# Side-chain replacements in a minibinder against a CopG family protein

The starting binder covered a patch of strands and neighboring loops on a ribbon-helix-helix protein of the CopG family from Desulfolutivibrio. This surface combined aromatic, aliphatic and proline side chains with polar and acidic ones.

Target sequence: MNAYPALFERNEKGGFVVSFPDLPGCFTEGDTEVEAMTMAVDAMDGYLGLLRSNGEDVPVPSPLSGVAVPPGGFLALVPVPGNDPEPIPVRISVSINQKLLTDIDRRAKREGMTRSGFLAAGARQLLRQLQE

Starting binder, 65 residues: MSLVEEILKKFVPGFDDLDPRYKSLIKVADRSLKEYGIKPEDVLYVVLSEKGGKIYKALIIIKKN

Co-folded model of the target and the binder:
């Protein structure tokens, strides 16, 4: 499960300011608990996306038990949206036998995949097999 | 001047540090960034988002590695 702890603190107007112990620099606010959570998901998703576009790994989430809570505030886990953001693709050059490449492209089209998608899927499958 | 106000003035043209609606956000952000030891020279990006004509729906400050 990918989720980051967030600290929700009361603001002067009865709403909440949100911060993330593991994501320094990621902040938002909302007028209600529900709005603050919605804004927290959006802000966190944007923050993680910016880290990835800069070629950086995302931080490992901390457990809630290690985070201090000011009076009137609370902690909650903020889930990363259901689709994990993909890393930025790296452009590479490869040499592949022309007959094999033709077979790859024909099968990828049949499966509704791009050439790169087909190759990545094949590589992931082989990596899983070799771990056993 | 707070750490976050210094960062925002450097990165956000026209930032108005006197706007009271952002006082709580800036206070929380300032405390958090100081706890992490983040200095203005460490900042790579600042993103302030706006929705429906409201200023600052989210504040995102990206630190240089």
């Amino acid at each position: 499960m990918n989720a980051y702890p967030a600290l929700f603190e009361r603001n002067e107007k009865g709403g909440f300011v949100v911060s993330f112990p593991d994501l320094p620099g990621c902040f938002t606010e909302g007028d209600t608990e529900v709005e603050a959570m919605t804004m927290a998901v959006d802000a966190m998703d944007g923050y993680l996306g910016l880290l990835r576009s800069n070629g950086e790994d995302v931080p490992v989430p901390s457990p809630l038990s290690g985070v201090a809570v000011p009076p009137g505030g609370f902690l909650a886990l903020v889930p990363v949206p259901g689709n994990d953001p993909e890393p930025i693709p790296v452009r590479i050059s490869v040499s592949i036998n022309q007959k094999l490449l033709t077979d790859i492209d024909r099968r990828a089209k049949r499966e509704g995949m791009t050439r790169s998608g087909f190759l990545a899927a094949g590589a992931r499958q082989l990596l899983r097999q070799l771990q056993e | 001047m707070s750490l976050v106000e210094e960062i925002l003035k450097k990165f956000v043209p026209g930032f108005d540090d006197l706007d009271p609606r952002y006082k709580s956000l800036i206070k929380v952000a300032d405390r958090s960034l100081k706890e992490y030891g983040i200095k203005p020279e460490d900042v790579l990006y600042v993103v302030l988002s706006e929705k429906g004509g409201k200023i600052y729906k989210a504040l995102i400050i990206i630190k240089k590695n």

Nothing here was measured; all structures and binding effects are computed predictions.

The binder's second helix made most of the initial contacts. Its L25, A29, S32 and L33 gathered around target F27, while S24 met target N11, V28 rested on target V17 and R31 formed a salt bridge with target E9. Binder L33, Y36 and I38 lay against target P24, and Y36 also hydrogen-bonded to the backbone of target P21. Each variant was made from, and compared with, the best design so far, called the incumbent. All replacements were in the binder.

Variant 1. L59V shortened a second-strand leucine that only grazed target G25, C26 and F27. With this replacement, binding was predicted to be poorer. No reliable bound arrangement emerged, so new contacts could not be assigned. Valine is hydrophobic too, but it branches closer to the backbone and may have lacked the reach of leucine.

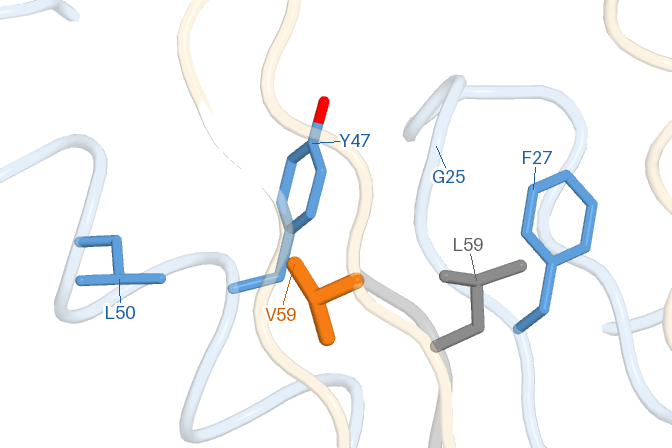
L59V near target G25, F27, Y47 and L50, with the old side chain gray, the new one orange and target residues blue. Only one of the repeated predictions is pictured each time, with dashes for its possible hydrogen bonds; the text counts only contacts that most of the models share.

Variant 2. L25K+I60F changed a second-helix leucine lying on target F27 and T28, and a second-strand isoleucine in marginal contact with target G25 and Y47. Predicted binding deteriorated, and the binder's placement became uncertain. A charge beside the aromatic ring or extra bulk on the strand could have been responsible, but the two were not separated.

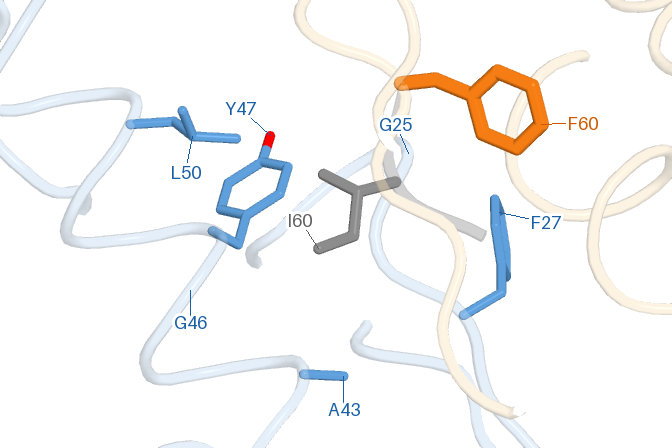
I60F, laid onto the earlier design's pose, near target G25, F27, Y47 and L50.

Variant 3. A29F put a large ring in place of the second-helix alanine that sat against target F27. The result was a large deterioration in predicted binding, with no dependable model of the complex. An alanine contact implies a close approach, and there was probably too little room for phenylalanine.

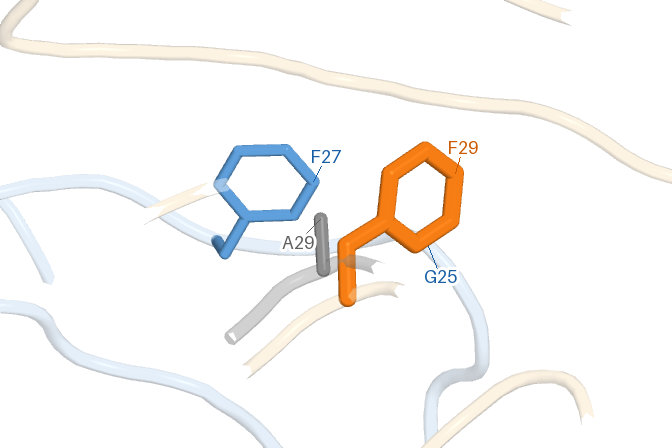
A29F beside target G25 and F27.

Variant 4. S32D placed an acid on the second helix where serine had touched target F27. Introducing it sharply lowered the predicted affinity, and the binder could not be positioned with confidence. Removing water from a carboxylate is costly, and an aromatic neighbor would probably have offered little compensation.

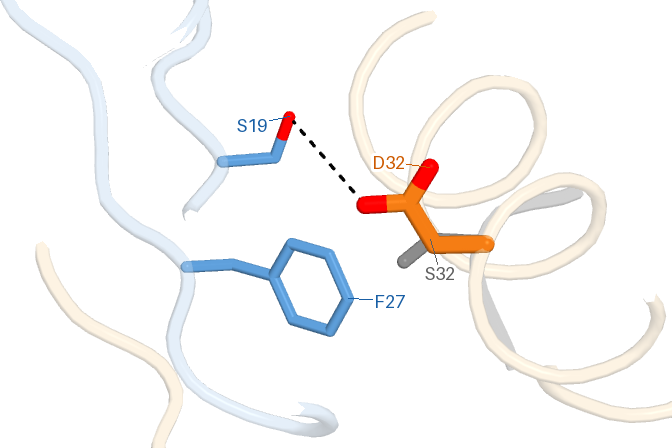
S32D beside target S19 and F27.

Variant 5. L59K exchanged the strand leucine that skimmed target G25, C26 and F27 for lysine. With this change, binding was expected to be much poorer, and no convincing complex was obtained. Lysine has ample length, so its charged tip was the likelier problem on this largely nonpolar surface.

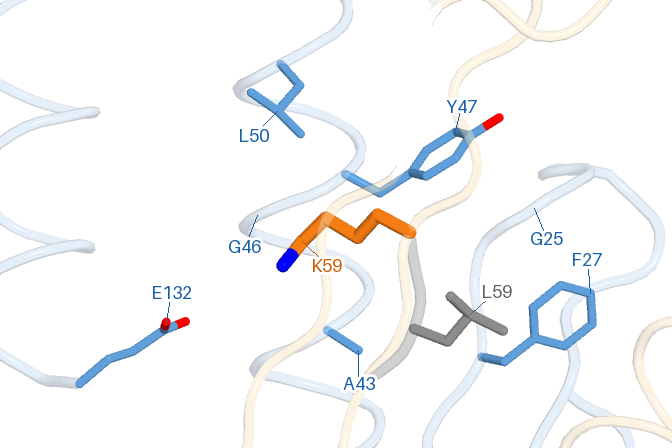
L59K with target residues including F27, A43, Y47 and L50.

Variant 6. L59A cut the same leucine, with its light contacts to target G25, C26 and F27, back to a methyl group. Modelled binding deteriorated, and the bound arrangement was again unresolved. Together with the valine and lysine results, this suggested that the position needed both reach and hydrophobicity.

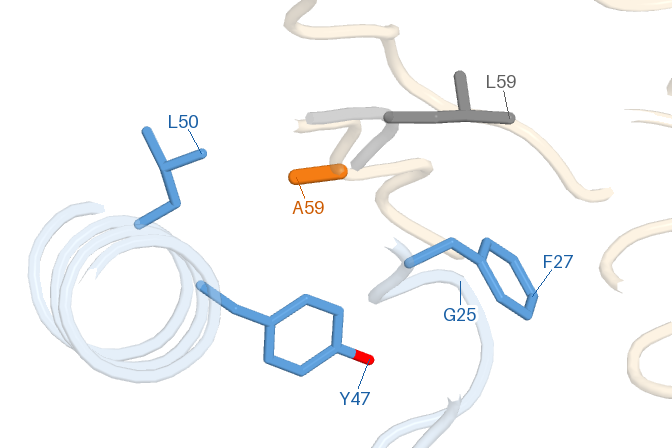
L59A, laid onto the earlier design's pose, near target G25, F27, Y47 and L50.

Variant 7. L48T altered a first-strand residue that had no consistent contact with the target. The outcome was improved predicted binding, and this variant became the incumbent. T48 had no regular partner either, but binder V47 now rested on target L50 and binder K54 formed a salt bridge with target E29. Threonine favors extended backbones, so it may have helped indirectly by settling the strands against the target.

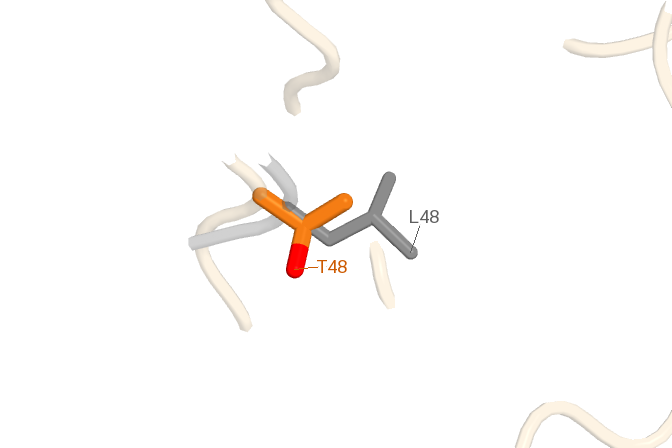
L48T, with no target residue near enough to be drawn.

Variant 8. V28T+K54L changed the helix valine touching target E9 and V17, and the second-strand lysine paired with target E29. Introducing the pair lowered the computed affinity. T28 retained only target V17, L54 had no lasting contact, and binder K23 and I60 lost touch with target E12 and F27, respectively. Either the missing salt bridge or the added polarity at position 28 could have contributed.

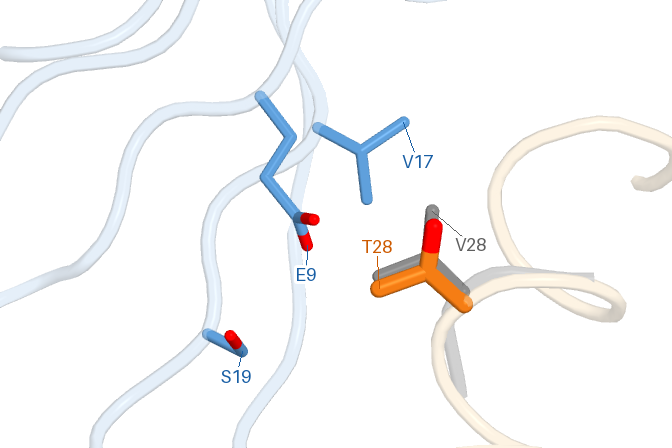
V28T near target E9, V17 and S19, with the old binder laid onto the new pose.

Variant 9. R31Q+K57D replaced two basic residues. R31 on the helix had paired with target E9, while K57 on the second strand had paired with target D42 and lain against T28 and A43. With both replacements, binding was predicted to be far poorer, and no trustworthy placement was found. Aspartate may have been repelled by target D42, although its effect could not be distinguished from the loss of the arginine.

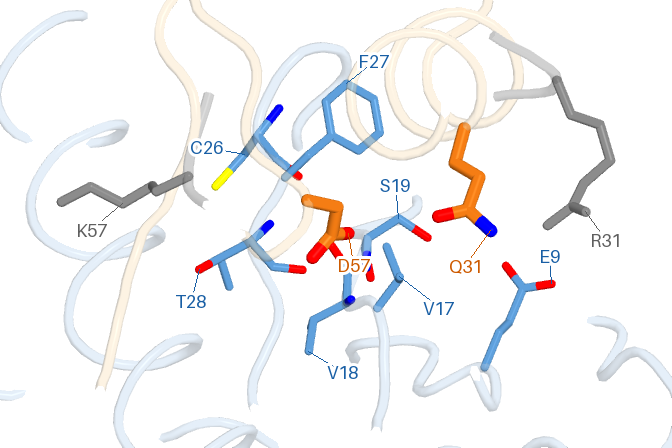
R31Q+K57D, laid onto the earlier design's pose, near target E9, V17, F27 and T28.

Variant 10. S32N gave an amide to the helix position where serine contacted target F27. Predicted binding improved, and S32N was carried forward with L48T. Asparagine kept the contact with the ring and added a hydrogen bond to the backbone of target G25. Aspartate is similar in size but had fared badly, which suggested that the site suited a neutral side chain able to donate a hydrogen bond.

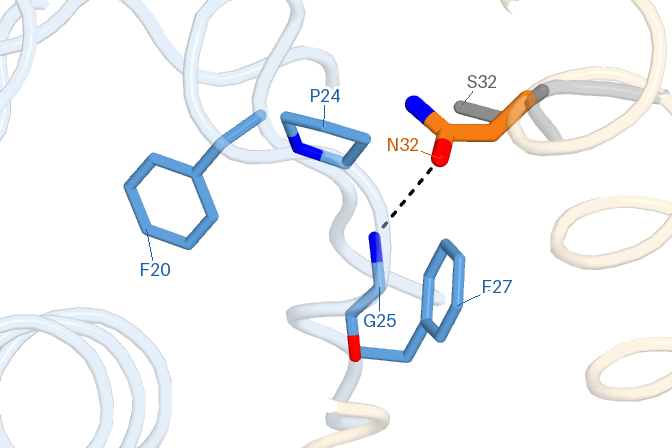
S32N near target F20, P24, G25 and F27, with the old binder laid onto the new pose.

Variant 11. K27E+I61L reversed a second-helix charge that had no regular target partner and reshaped a second-strand isoleucine lying on target Y47 and L50. The net effect was weaker predicted binding. E27 remained unengaged, and L61 shifted to target L51 and N54. Binder L25 and K54 gained packing against target T28 and E29, respectively, but N32 lost its bond to target G25. The shift at position 61 was a plausible cause, though this pair alone could not establish it.

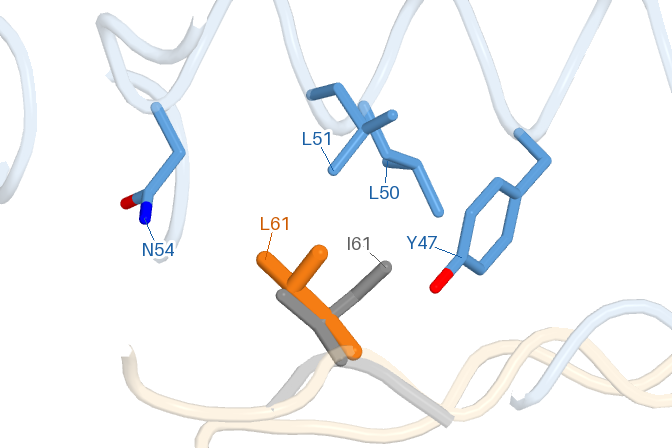
I61L among target Y47, L50, L51 and N54.

Variant 12. I55L moved the branch point of a second-strand side chain that only brushed target E29. Introducing it lowered the expected affinity. Leucine made the same faint contact, while binder L25 gained target T28 and binder N32 lost its hydrogen bond to target G25. The local contacts did not explain the decline, which may have been indirect.

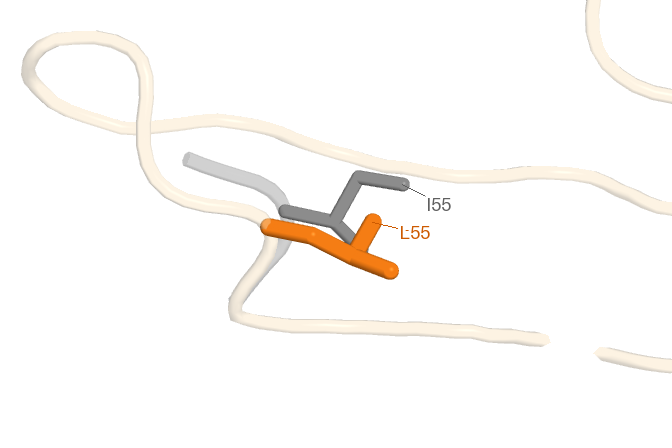
I55L, with no target residue within drawing distance.

Variant 13. S49H enlarged a first-strand serine that made no persistent target contact. With histidine there, binding was predicted to be poorer. H49 nevertheless lay against target R128 and Q129 and hydrogen-bonded to the backbone of R128. These added contacts did not account for the result, and showed that more contact need not mean a better prediction.

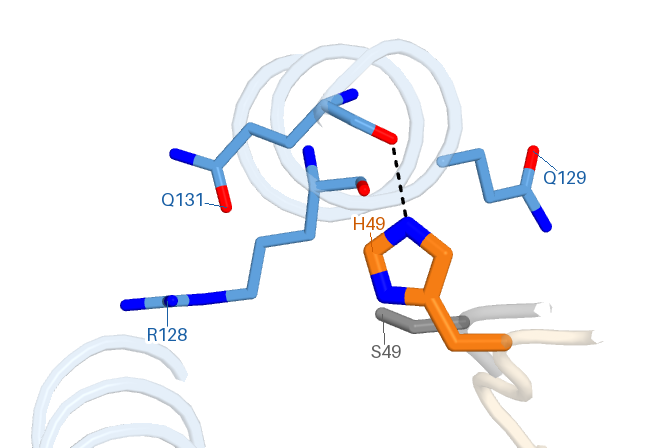
S49H near target R128, Q129 and Q131.

Variant 14. I62F put a ring on the second strand where isoleucine had lightly touched target P24 and E56. Computed binding remained comparable, and the incumbent was retained. F62 settled against target P24 and G25, and binder I60 gained a backbone hydrogen bond to target Y47, but the bond from binder N32 to target G25 disappeared. The gains and the loss may have cancelled.

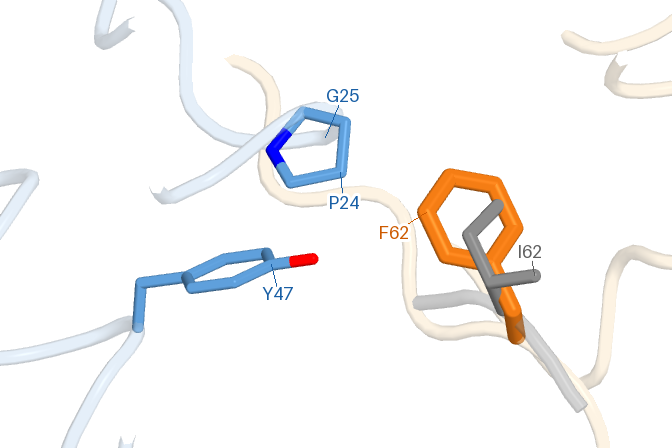
I62F beside target P24, G25 and Y47.

Variant 15. A29L+Y45W enlarged both the helix alanine facing target F27 and a first-strand tyrosine hydrogen-bonded to target N54. The outcome was a steep decline in predicted binding, without a well-defined complex. Crowding at position 29 would agree with A29F, but tryptophan also removed the tyrosine hydroxyl, so neither replacement could be singled out.

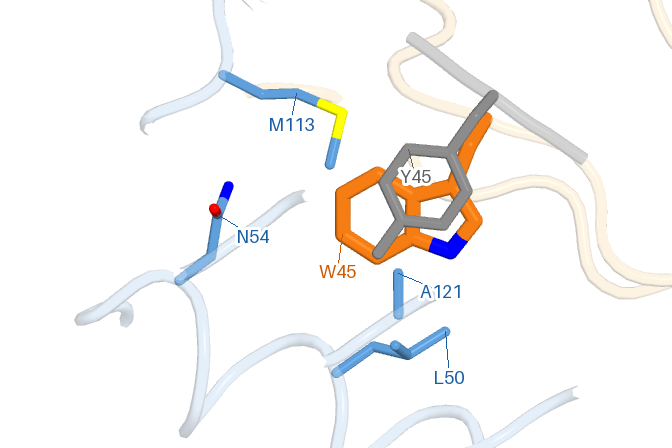
Y45W near target L50, N54, M113 and A121.

Variant 16. I61L, this time alone, replaced the strand isoleucine resting on target Y47 and L50. Introducing it lowered the modelled affinity. Leucine again moved to target L51 and N54, and binder N32 again lost its bond to target G25. K27E was therefore unnecessary for these effects. Because the two side chains are isomers, the preference probably reflected shape, with isoleucine better fitted to this part of the target helix.

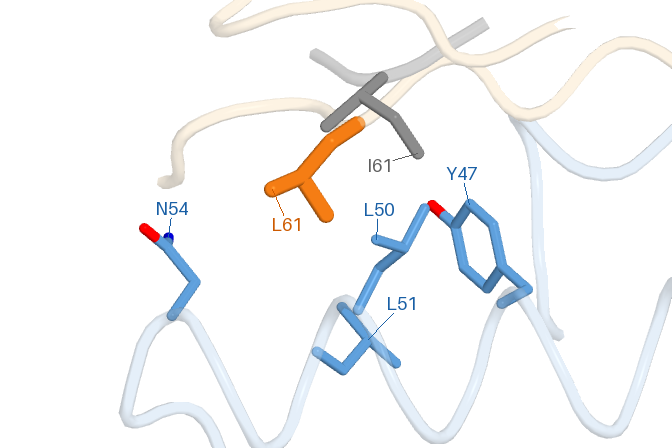
I61L beside target Y47, L50, L51 and N54.

Variant 17. S49H+K57T changed the unengaged first-strand serine and the second-strand lysine that touched target T28 and A43 and paired with target D42. With both in place, binding was predicted to be better, and both entered the incumbent. T57 gave up the salt bridge but kept the packing and hydrogen-bonded to target T28. Binder Y56 gained contact with target E29, while H49 had no stable partner. Since S49H alone had been unfavorable in the same incumbent, the gain pointed to K57T, at least alongside histidine. A short, strand-favoring residue with a hydroxyl may have fitted better than flexible lysine.

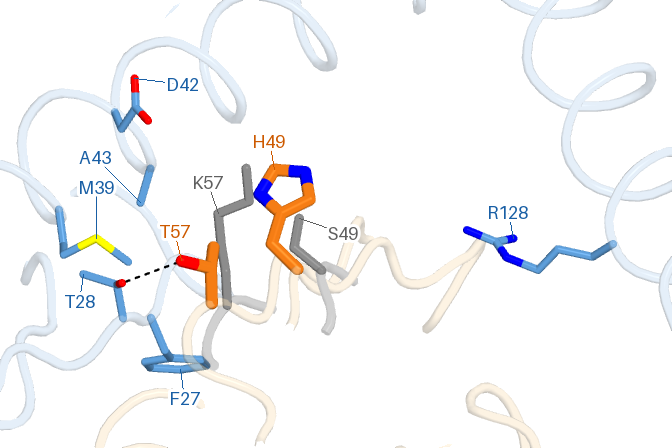
S49H+K57T with target residues including T28, D42, A43 and R128.

Variant 18. R21N shortened a second-helix arginine in glancing contact with target K13 and E29. Predicted binding deteriorated greatly. N21 formed a hydrogen bond to target K13, but binder L25, Y45 and V47 lost their packing on target F27, A121 and L50, respectively. The new peripheral bond apparently could not offset looser packing across the helix and first strand.

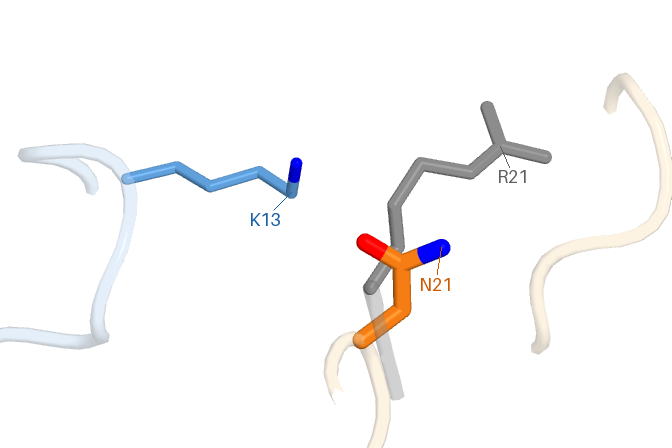
R21N beside target K13.

Variant 19. L59A was repeated in the current incumbent, where the strand leucine nestled among target C26, A43, G46, Y47 and L50. The result was a large loss of predicted binding, and no credible bound arrangement remained. The penalty exceeded that in the starting design, probably because the leucine now filled a hydrophobic site that alanine would leave mostly empty.

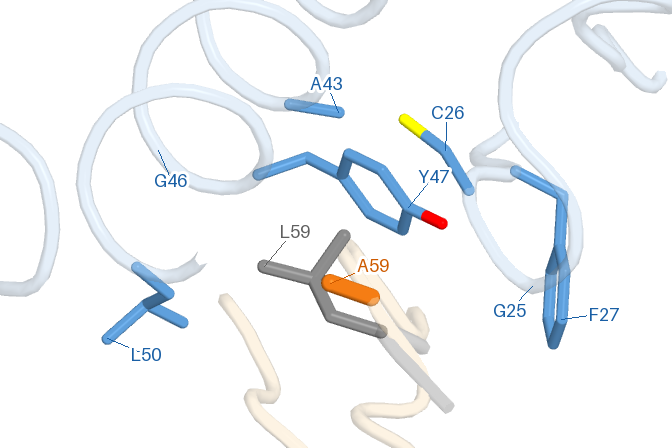
L59A among target residues including C26, A43, G46, Y47 and L50.

The best design overall was variant 17, which carried S32N+L48T+S49H+K57T. It was predicted to bind far better than the starting design, and its interface was modelled with confidence.

Final binder: MSLVEEILKKFVPGFDDLDPRYKSLIKVADRNLKEYGIKPEDVLYVVTHEKGGKIYTALIIIKKN

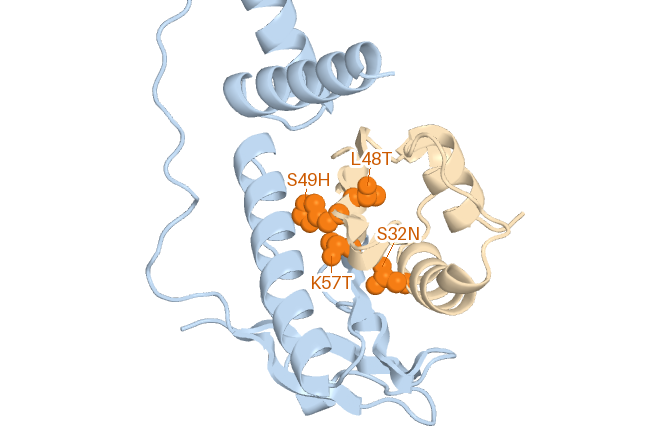
The whole final complex, with the target pale blue, the binder pale orange and side chains that differ from the start shown as orange spheres.

The predictions favored a binder that engaged this target with both a helix and a strand. On the helix, they favored hydrophobic L25 and L33 and a small A29 around target F27, together with a neutral amide at position 32, which in the final model hydrogen-bonded to the backbone of target F20 and G25. Binder V28, R31 and Y36 extended this patch to target V17, E9 and P21, respectively.

Along the second strand, binder Y56, A58 and I60 paired backbone to backbone with target E29, F27 and G25. For the alternating positions, the predictions favored threonine at 57 against target T28, leucine at 59 reaching toward target A43, Y47 and L50, and isoleucine at 61 on target Y47 and L50. Threonine was also preferred at binder position 48, outside the direct interface, and binder K51 and K54 complemented target E35 and E29.

The predictions argued against bulk at binder position 29, an acid at 32, a shorter or charged side chain at 59, leucine at 55 or 61, and asparagine at 21. Paired replacements suggested, less firmly, avoiding a charge at 25 or an acid at 57. Overall, they favored preserving the packing around target F27, Y47 and L50 over adding hydrogen bonds at the rim.